# Nanobody design against the acetolactate synthase small subunit

Target, the acetolactate synthase small subunit from Coriobacteriia: MDKVLSVENFTLSIIVANRAGALSRVTGLFSRRGYNIDTLTVSPMVEDVTMSRIIMTSSGDEATRKQIIKQLDKLFDVKEVKLI

Starting nanobody, numbered sequentially rather than by an antibody scheme: EVQLVESGGGLVQPGGSLRLSCAASGGDSSLPAVGWFRQAPGKEREFVAAIRTTIDYAAYADSVKGRFTISADNSKNTAYLQMNSLKPEDTAVYYCAKLYPFGRFDWGQGTLVTVSS

Backbone model:
Amino acid sequence: MDKVLSVENFTLSIIVANRAGALSRVTGLFSRRGYNIDTLTVSPMVEDVTMSRIIMTSSGDEATRKQIIKQLDKLFDVKEVKLI
Amino acid sequence: EVQLVESGGGLVQPGGSLRLSCAASGGDSSLPAVGWFRQAPGKEREFVAAIRTTIDYAAYADSVKGRFTISADNSKNTAYLQMNSLKPEDTAVYYCAKLYPFGRFDWGQGTLVTVSS
């Protein structure tokens, strides 16, 4: 592959409202679009007990990464998405 | 199924101190995240403090910052709430809860704290 197409691993921190189905809606975005999920860890947030944090690792080029973040930001349940 | 039992409540004068304990037993009795909540008569249950025991990180409601300290002893599956400089408005039933992602909590039965002269 050309060095112009650079597939890299990346990690997202996703803060979601505590709501049934939130995890399914986040992961469904990846499933519907064929994006890879390498690891996924969920935890409650003690900073705000009404929310939870999802730490997700995935892979893709820069365009894919930006699209994933854009799509996650549009979900009703998602309060914040950050690349870490 | 995990069971949480609070203890240490009682009657105390304003300015006094109490230490609450929350012992987990049965089921998965570990406490990776645990919180304290309280409910005064006629009010909704409100957040007091929570701790992520795996990283020793704690958060507090504004009304108790500087006066209350949450801690945990993972070897005993027990969480604690040290309450100092108590005020009459701290009077409530105090509940501990094991916190899970997405709003699932396992609750204790509560311990009454009364702050009154």
């Amino acid at each position: 592959m050309d060095k112009v197409l650079s597939v890299e691993n990346f990690t997202l921190s996703i803060i979601v409202a505590n709501r049934a189905g939130a995890l399914s809606r986040v992961t469904g975005l990846f499933s519907r679009r064929g994006y890879n999920i390498d690891t996924l860890t969920v935890s409650p947030m003690v900073e705000d007990v009404t929310m939870s944090r999802i730490i997700m690792t995935s892979s893709g080029d820069e365009a894919t990464r930006k699209q994933i973040i854009k799509q996650l930001d549009k979900l009703f349940d998602v309060k914040e998405v950050k690349l870490i | 199924e995990v069971q949480l039992v609070e203890s240490g409540g009682g009657l105390v004068q304003p300015g006094g101190s109490l230490r609450l304990s929350c012992a987990a037993s049965g089921g998965d009795s570990s406490l990776p995240a645990v919180g304290w909540f309280r409910q005064a008569p006629g009010k909704e249950r409100e957040f007091v403090a929570a701790i992520r025991t795996t990283i020793d990180y704690a958060a507090y409601a504004d009304s108790v910052k500087g006066r209350f300290t949450i801690s945990a002893d993972n070897s005993k599956n027990t969480a604690y709430l040290q309450m100092n400089s108590l005020k009459p408005e701290d009077t409530a039933v105090y509940y501990c809860a094991k916190l899970y992602p997405f709003g699932r909590f396992d609750w204790g039965q509560g311990t009454l704290v009364t702050v009154s002269s």

Every structure and every effect on binding described here is computed, not measured.

## CDR3 and CDR2 along target residues 42 to 49

Round 1 makes the replacement Tyr100Asp in the binder's CDR3, which is predicted to be strongly deleterious relative to the reference (the best design so far, here the starting one). Tyr100 only grazes target Pro44, yet the variant has no reliable pose. So slight a contact does not explain the loss.

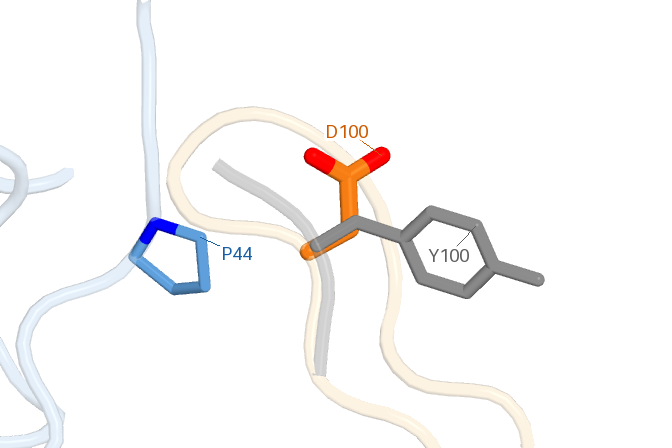
Tyr100Asp near target Pro44, overlaid on the reference pose, with the old side chain gray, the new one orange and target residues blue. Each close-up shows one of several predicted models, with close polar atoms joined by dashes; the discussion ignores those that don't recur across predictions.

Round 2 combines Tyr57Arg in CDR2 with Pro101Asp, Phe102Leu and Gly103Ser in CDR3, and is predicted to be very harmful. In the reference, Pro101 lies against target strand residues Val42, Ser43 and Pro44. Phe102 nestles among target Val16, Leu23, Val42, Ser52 and Ile54, with backbone hydrogen bonds to Asn18 and Ser52. The variant cannot be placed confidently. Aspartate may suit this largely nonpolar surface poorly, but no replacement is isolated.

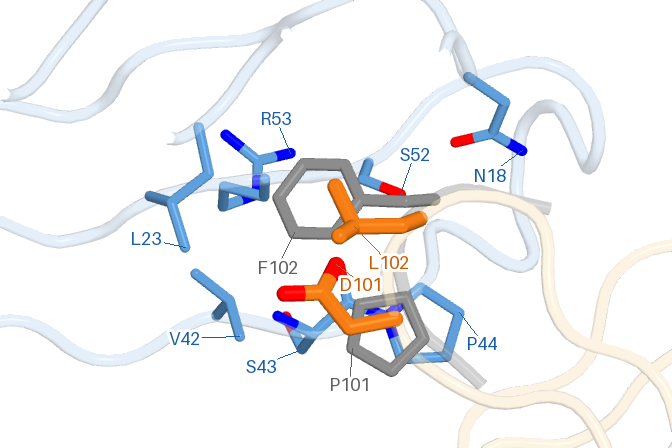
Phe102Leu and Pro101Asp overlaid on the reference pose, near target Leu23, Val42, Pro44 and Ser52.

In round 3, CDR2 Ile51Trp with CDR3 Leu99Tyr and Tyr100Lys is predicted to be highly deleterious. Leu99 originally rests on target Pro44, while Ile51 just brushes target Val46. No dependable pose emerges, possibly because of the added bulk or charge.

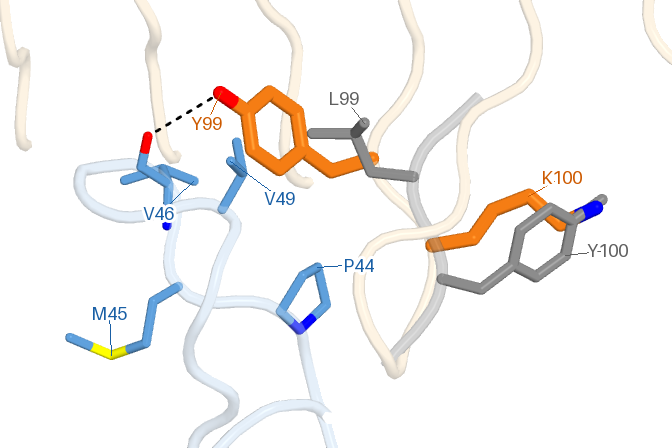
Leu99Tyr and Tyr100Lys with target Pro44, Met45, Val46 and Val49.

Round 4 brings Ala59Gly in CDR2 together with Leu99Val and Phe102Tyr, a set predicted to be severely harmful. It shortens the side chain on target Pro44 and adds a hydroxyl to the ring beside target Leu23. The resulting pose is too uncertain to show which matters.

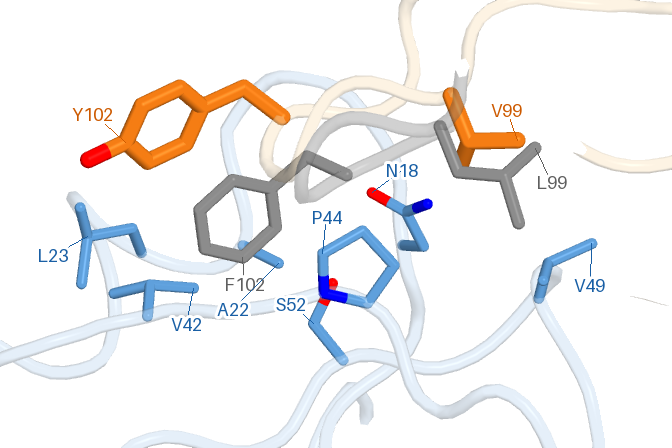
Phe102Tyr and Leu99Val with target Asn18, Leu23, Val42 and Pro44.

Tyr57Trp alone, in round 5, is predicted to be strongly deleterious. Tyr57 sits against target Val46 and Glu47, whereas the tryptophan variant finds no convincing placement. An aromatic ring is evidently not enough, and the broader indole may fit badly.

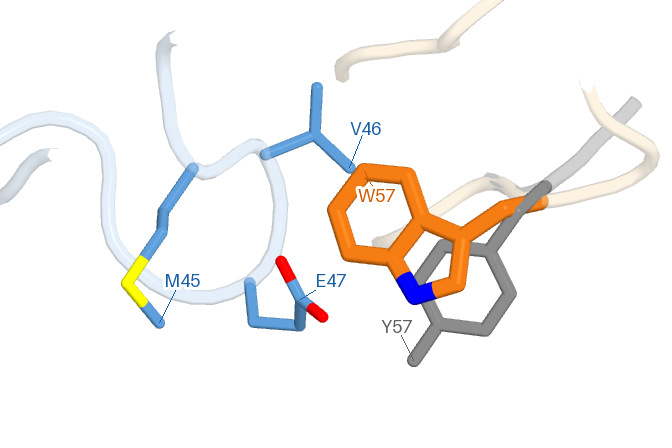
Tyr57Trp overlaid on the reference pose, beside target Met45, Val46 and Glu47.

Round 6 introduces Leu99Ile, Pro101Val and Phe105Tyr, all in CDR3, and is predicted to be very harmful. The first two alter residues resting on target Pro44, while Phe105 only skims target Val49. The chemistry changes modestly, but no reliable complex remains to reveal a cause.

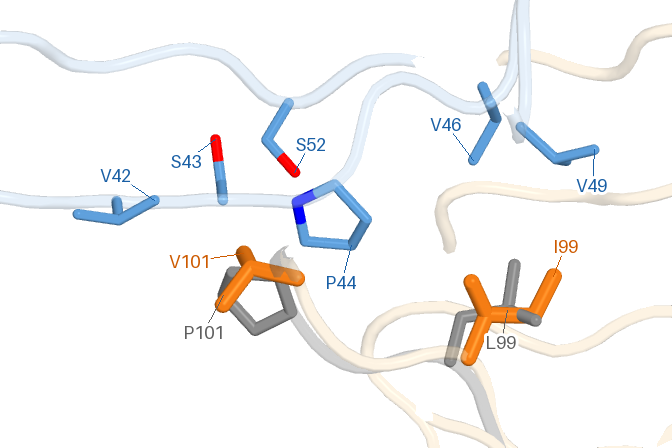
Pro101Val and Leu99Ile with target Val42, Ser43 and Pro44.

For round 7, Ala33Val in CDR1, Arg52Asn in CDR2, Pro101Val and Phe102Tyr are together predicted to be harmful. Val33 gains packing against target Pro44, and Val101 keeps proline's contacts. However, Asn52 largely gives up target Val46, and Tyr102 loses target Val16 and Ile54 while keeping both backbone hydrogen bonds. The lost nonpolar contacts plausibly outweigh the gain.

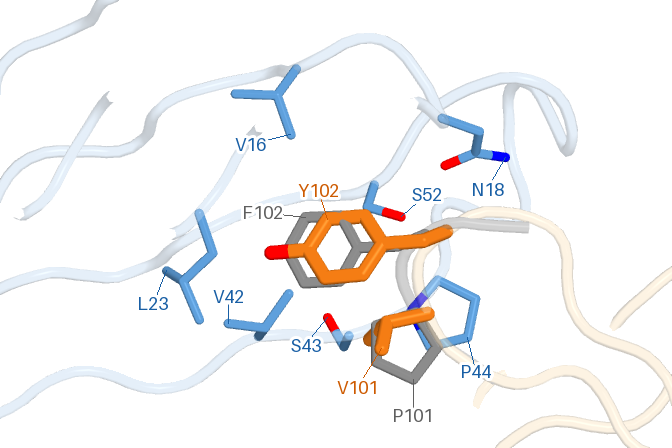
Phe102Tyr and Pro101Val with target Val16, Leu23, Val42 and Pro44.

Round 8, with Tyr100Arg, Pro101Gln and Phe105Met, is predicted to be highly deleterious. Of the original residues, only Pro101 presses closely on the target, along Val42 to Pro44. A long polar glutamine may be awkward there, though the variant gives no trustworthy pose to check.

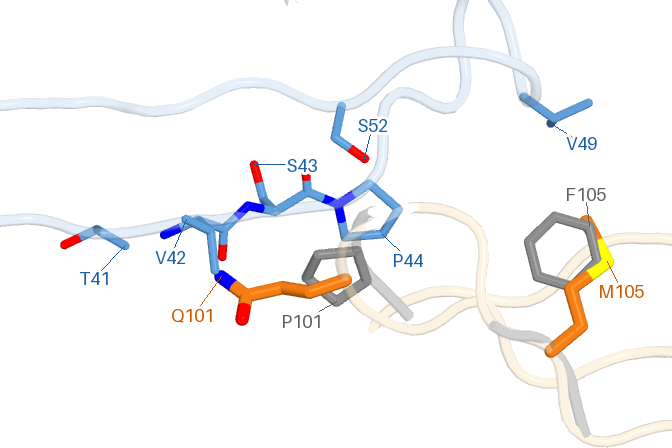
Pro101Gln and Phe105Met overlaid on the reference pose, near target Val42, Ser43, Pro44 and Val49.

Round 9 joins Ala50Phe in CDR2 to Leu99Val and Gly103Lys, and is predicted to be severely harmful. Ala50 originally meets target Val46, and Gly103 lightly touches target Asn18 and Ser52. The variant has no secure placement. Enlarging two tiny residues could crowd the interface, but Leu99Val may also contribute.

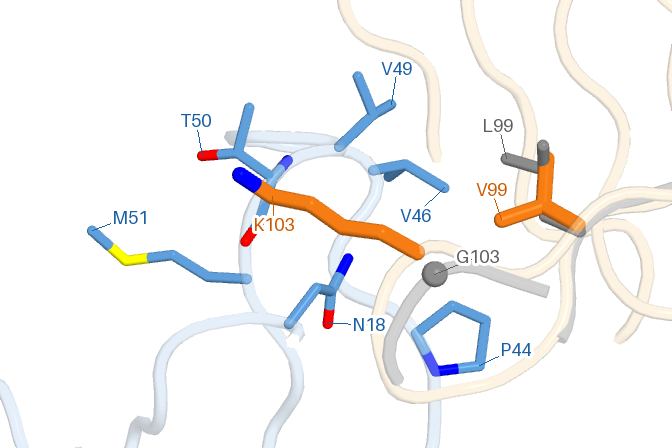
Gly103Lys and Leu99Val overlaid on the reference pose, near target Asn18, Pro44 and Val49.

In round 10, Ile51Val, Arg52Asp, Tyr57Lys and Pro101Ala are jointly predicted to be beneficial, and all four enter the reference. Lys57 keeps tyrosine's contacts with target Val46 and Glu47 and adds a salt bridge to Glu47. Asp52 still leans on target Val46, Val51 remains peripheral, and Ala101 holds target Val42 and Ser43 but no longer Pro44. The new charge pair is an appealing explanation, although its share cannot be separated.

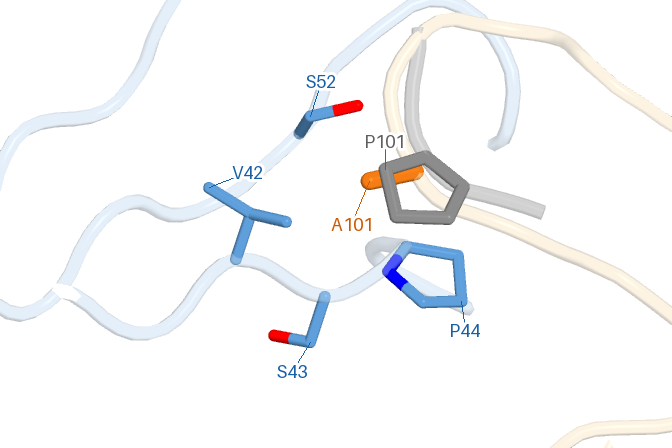
Pro101Ala with target Val42, Ser43, Pro44 and Ser52.

## The patch around target Leu23 and the CDR2 periphery

Round 11 tests Phe102Leu alone, which is predicted to be helpful and is carried forward. Leucine retains target Leu23 and Val42 and the backbone hydrogen bond to Ser52. It gives up packing with target Val16, Ser52 and Ile54, and the bond to Asn18. Fewer contacts do not explain an improvement, though leucine may fit more comfortably. Its presence in round 2 shows that a poor combination can hide a useful replacement.

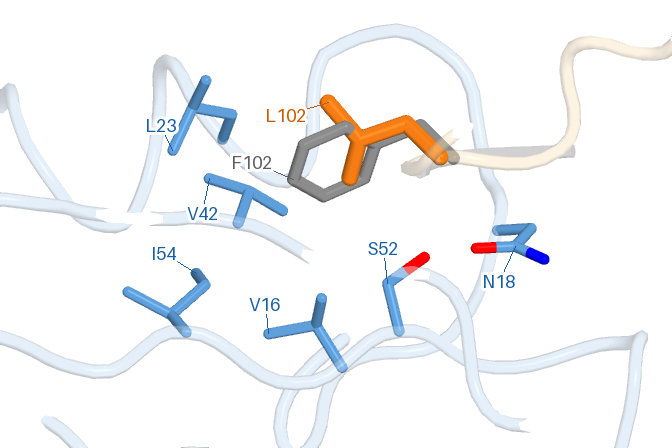
Phe102Leu among target Val16, Asn18, Leu23, Val42, Ser52 and Ile54.

Tyr100Val, Leu102Val and Phe105Gln make up round 12, predicted to be strongly deleterious. The shorter Val102 keeps only target Leu23, and Gln105 loses the faint touch on target Val49. Ala101 picks up target Pro44 and the backbone bond to Ser52, while binder Asp52 and Lys57 lose their packing against target Val46 and Glu47, respectively. This suggests that CDR3 changes can shift the wider interface.

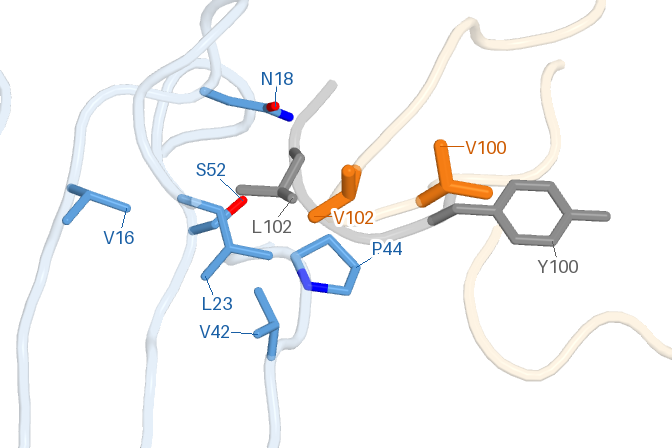
Leu102Val and Tyr100Val with target Asn18, Leu23, Val42 and Pro44.

Round 13, Thr54Ile in CDR2, is predicted to be neutral. Neither side chain makes lasting contact with the target, so the extra hydrophobic surface apparently has no partner. The reference keeps threonine.

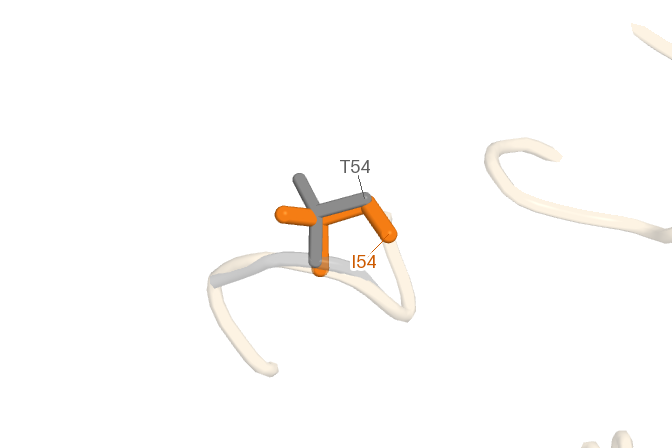
Thr54Ile, with no target residue near enough to draw.

Leu102Asn, in round 14, is predicted to be very harmful. The backbone hydrogen bond to target Ser52 survives, but packing against target Leu23 and Val42 disappears. Because asparagine is polar and close to leucine in size, this single replacement argues that the patch needs a nonpolar partner.

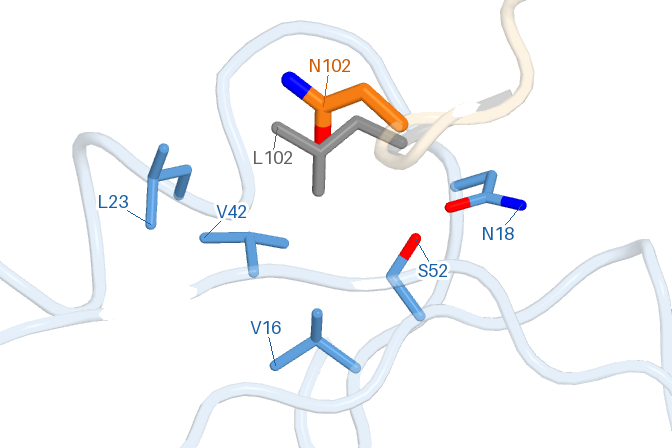
Leu102Asn with target Leu23, Val42 and Ser52.

## Both loops, from target Glu47 to Leu23

Round 15 combines Val51Ile, Asp52Phe, Ala101Thr and Leu102Asn, and is predicted to be highly deleterious. In the reference, Asp52 meets target Val46, while Ala101 and Leu102 share target Val42. The variant lacks a credible pose. Leu102Asn is damaging by itself, so the other three cannot be judged.

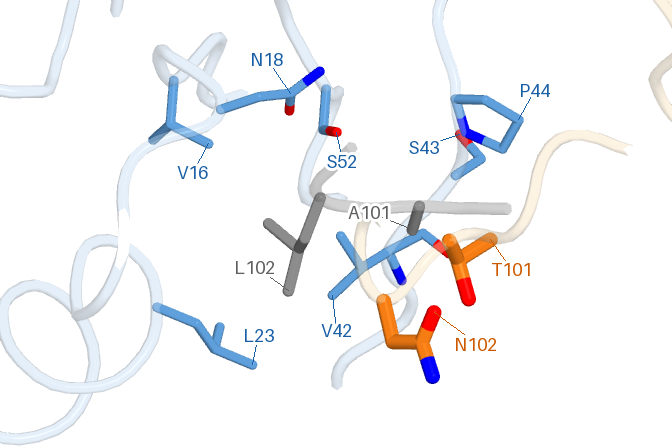
Ala101Thr and Leu102Asn overlaid on the reference pose, near target Leu23, Val42, Ser43 and Ser52.

Round 16 applies Ala50Gly, Val51Ile and Leu99Ile, which together are predicted to be beneficial and pass into the reference. Gly50 loosens its contact with target Val46, the restored Ile51 stays marginal, and Ile99 keeps target Pro44. Elsewhere, binder Ala59 gains target Glu47 and Ala101 gains target Pro44. Removing a methyl group and reshaping residue 99 may let both loops settle closer, but no single replacement can be credited.

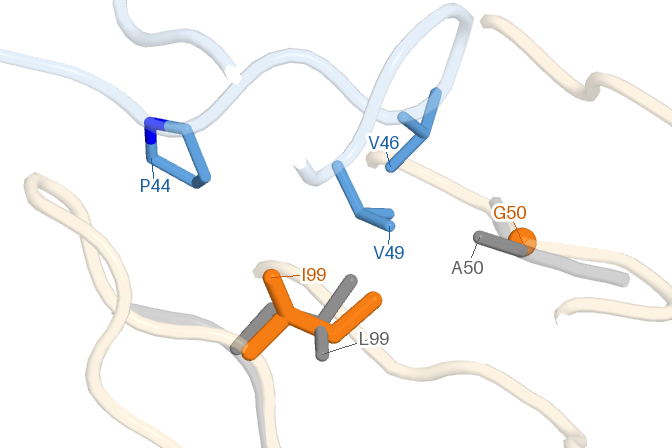
Leu99Ile and Ala50Gly with target Pro44, Val46 and Val49.

In round 17, Ile51Val, Lys57Arg and Leu102Tyr are predicted to be severely harmful as a group. Arg57 preserves the salt bridge to target Glu47. Tyr102 keeps leucine's contacts and adds a backbone hydrogen bond to target Asn18. Binder Ala59 loses its packing against target Glu47, but the contacts hardly account for so large a decline.

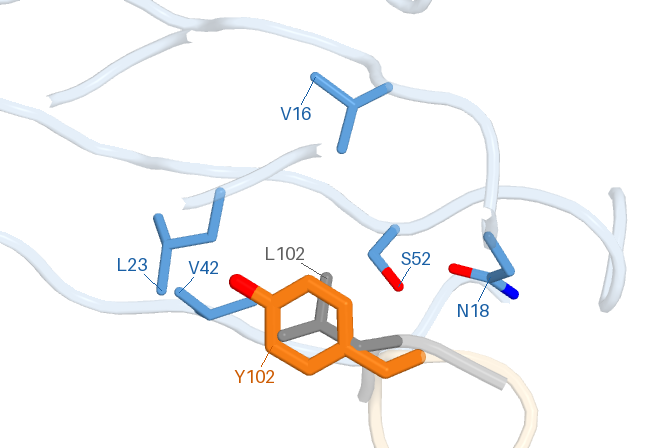
Leu102Tyr with target Val16, Asn18, Leu23, Val42 and Ser52.

## The whole interface

The best design comes from round 16 and is predicted to be far better than the start. It carries Ala50Gly, Arg52Asp, Tyr57Lys, Leu99Ile, Pro101Ala and Phe102Leu, and its interface is modelled with confidence.

Final sequence: EVQLVESGGGLVQPGGSLRLSCAASGGDSSLPAVGWFRQAPGKEREFVAGIDTTIDKAAYADSVKGRFTISADNSKNTAYLQMNSLKPEDTAVYYCAKIYALGRFDWGQGTLVTVSS

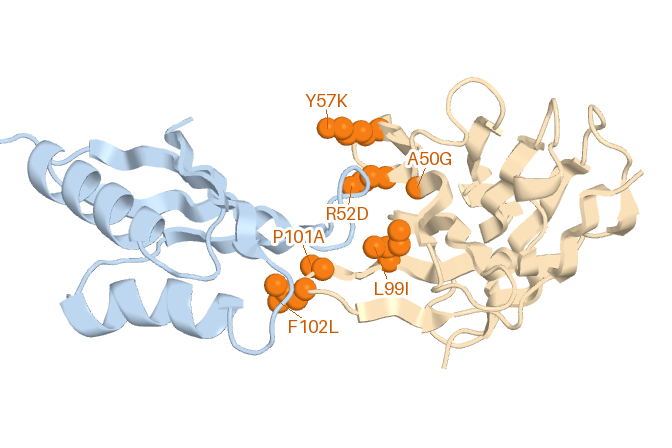
The final complex, with the target pale blue, the binder pale orange and side chains that differ from the start as orange spheres.

The predictions favor a compact, nonpolar CDR3 face. The clearest preference is leucine at binder position 102, against target Leu23 and Val42, with a backbone hydrogen bond to target Ser52. Leucine outperforms phenylalanine and, by a wide margin, asparagine, while valine and tyrosine appear only in unfavorable combinations. With support only from grouped replacements, the predictions also favor a small Ala101 along target Val42 to Pro44 and an aliphatic Ile99 on Pro44.

In CDR2, the favored arrangement pairs Lys57 with target Glu47, sets Asp52 and Ala59 against target Val46, and keeps position 50 small, again as a combination. Framework Phe37 and Phe47, never varied, cover target Val49.

The predictions argue against asparagine at binder position 102, tryptophan at 57 and aspartate at 100, and more tentatively against bulky residues at 50 and 103. They give no reason to pursue extra contacts for their own sake, since the preferred residue at 102 touches less of the target than the one it replaces.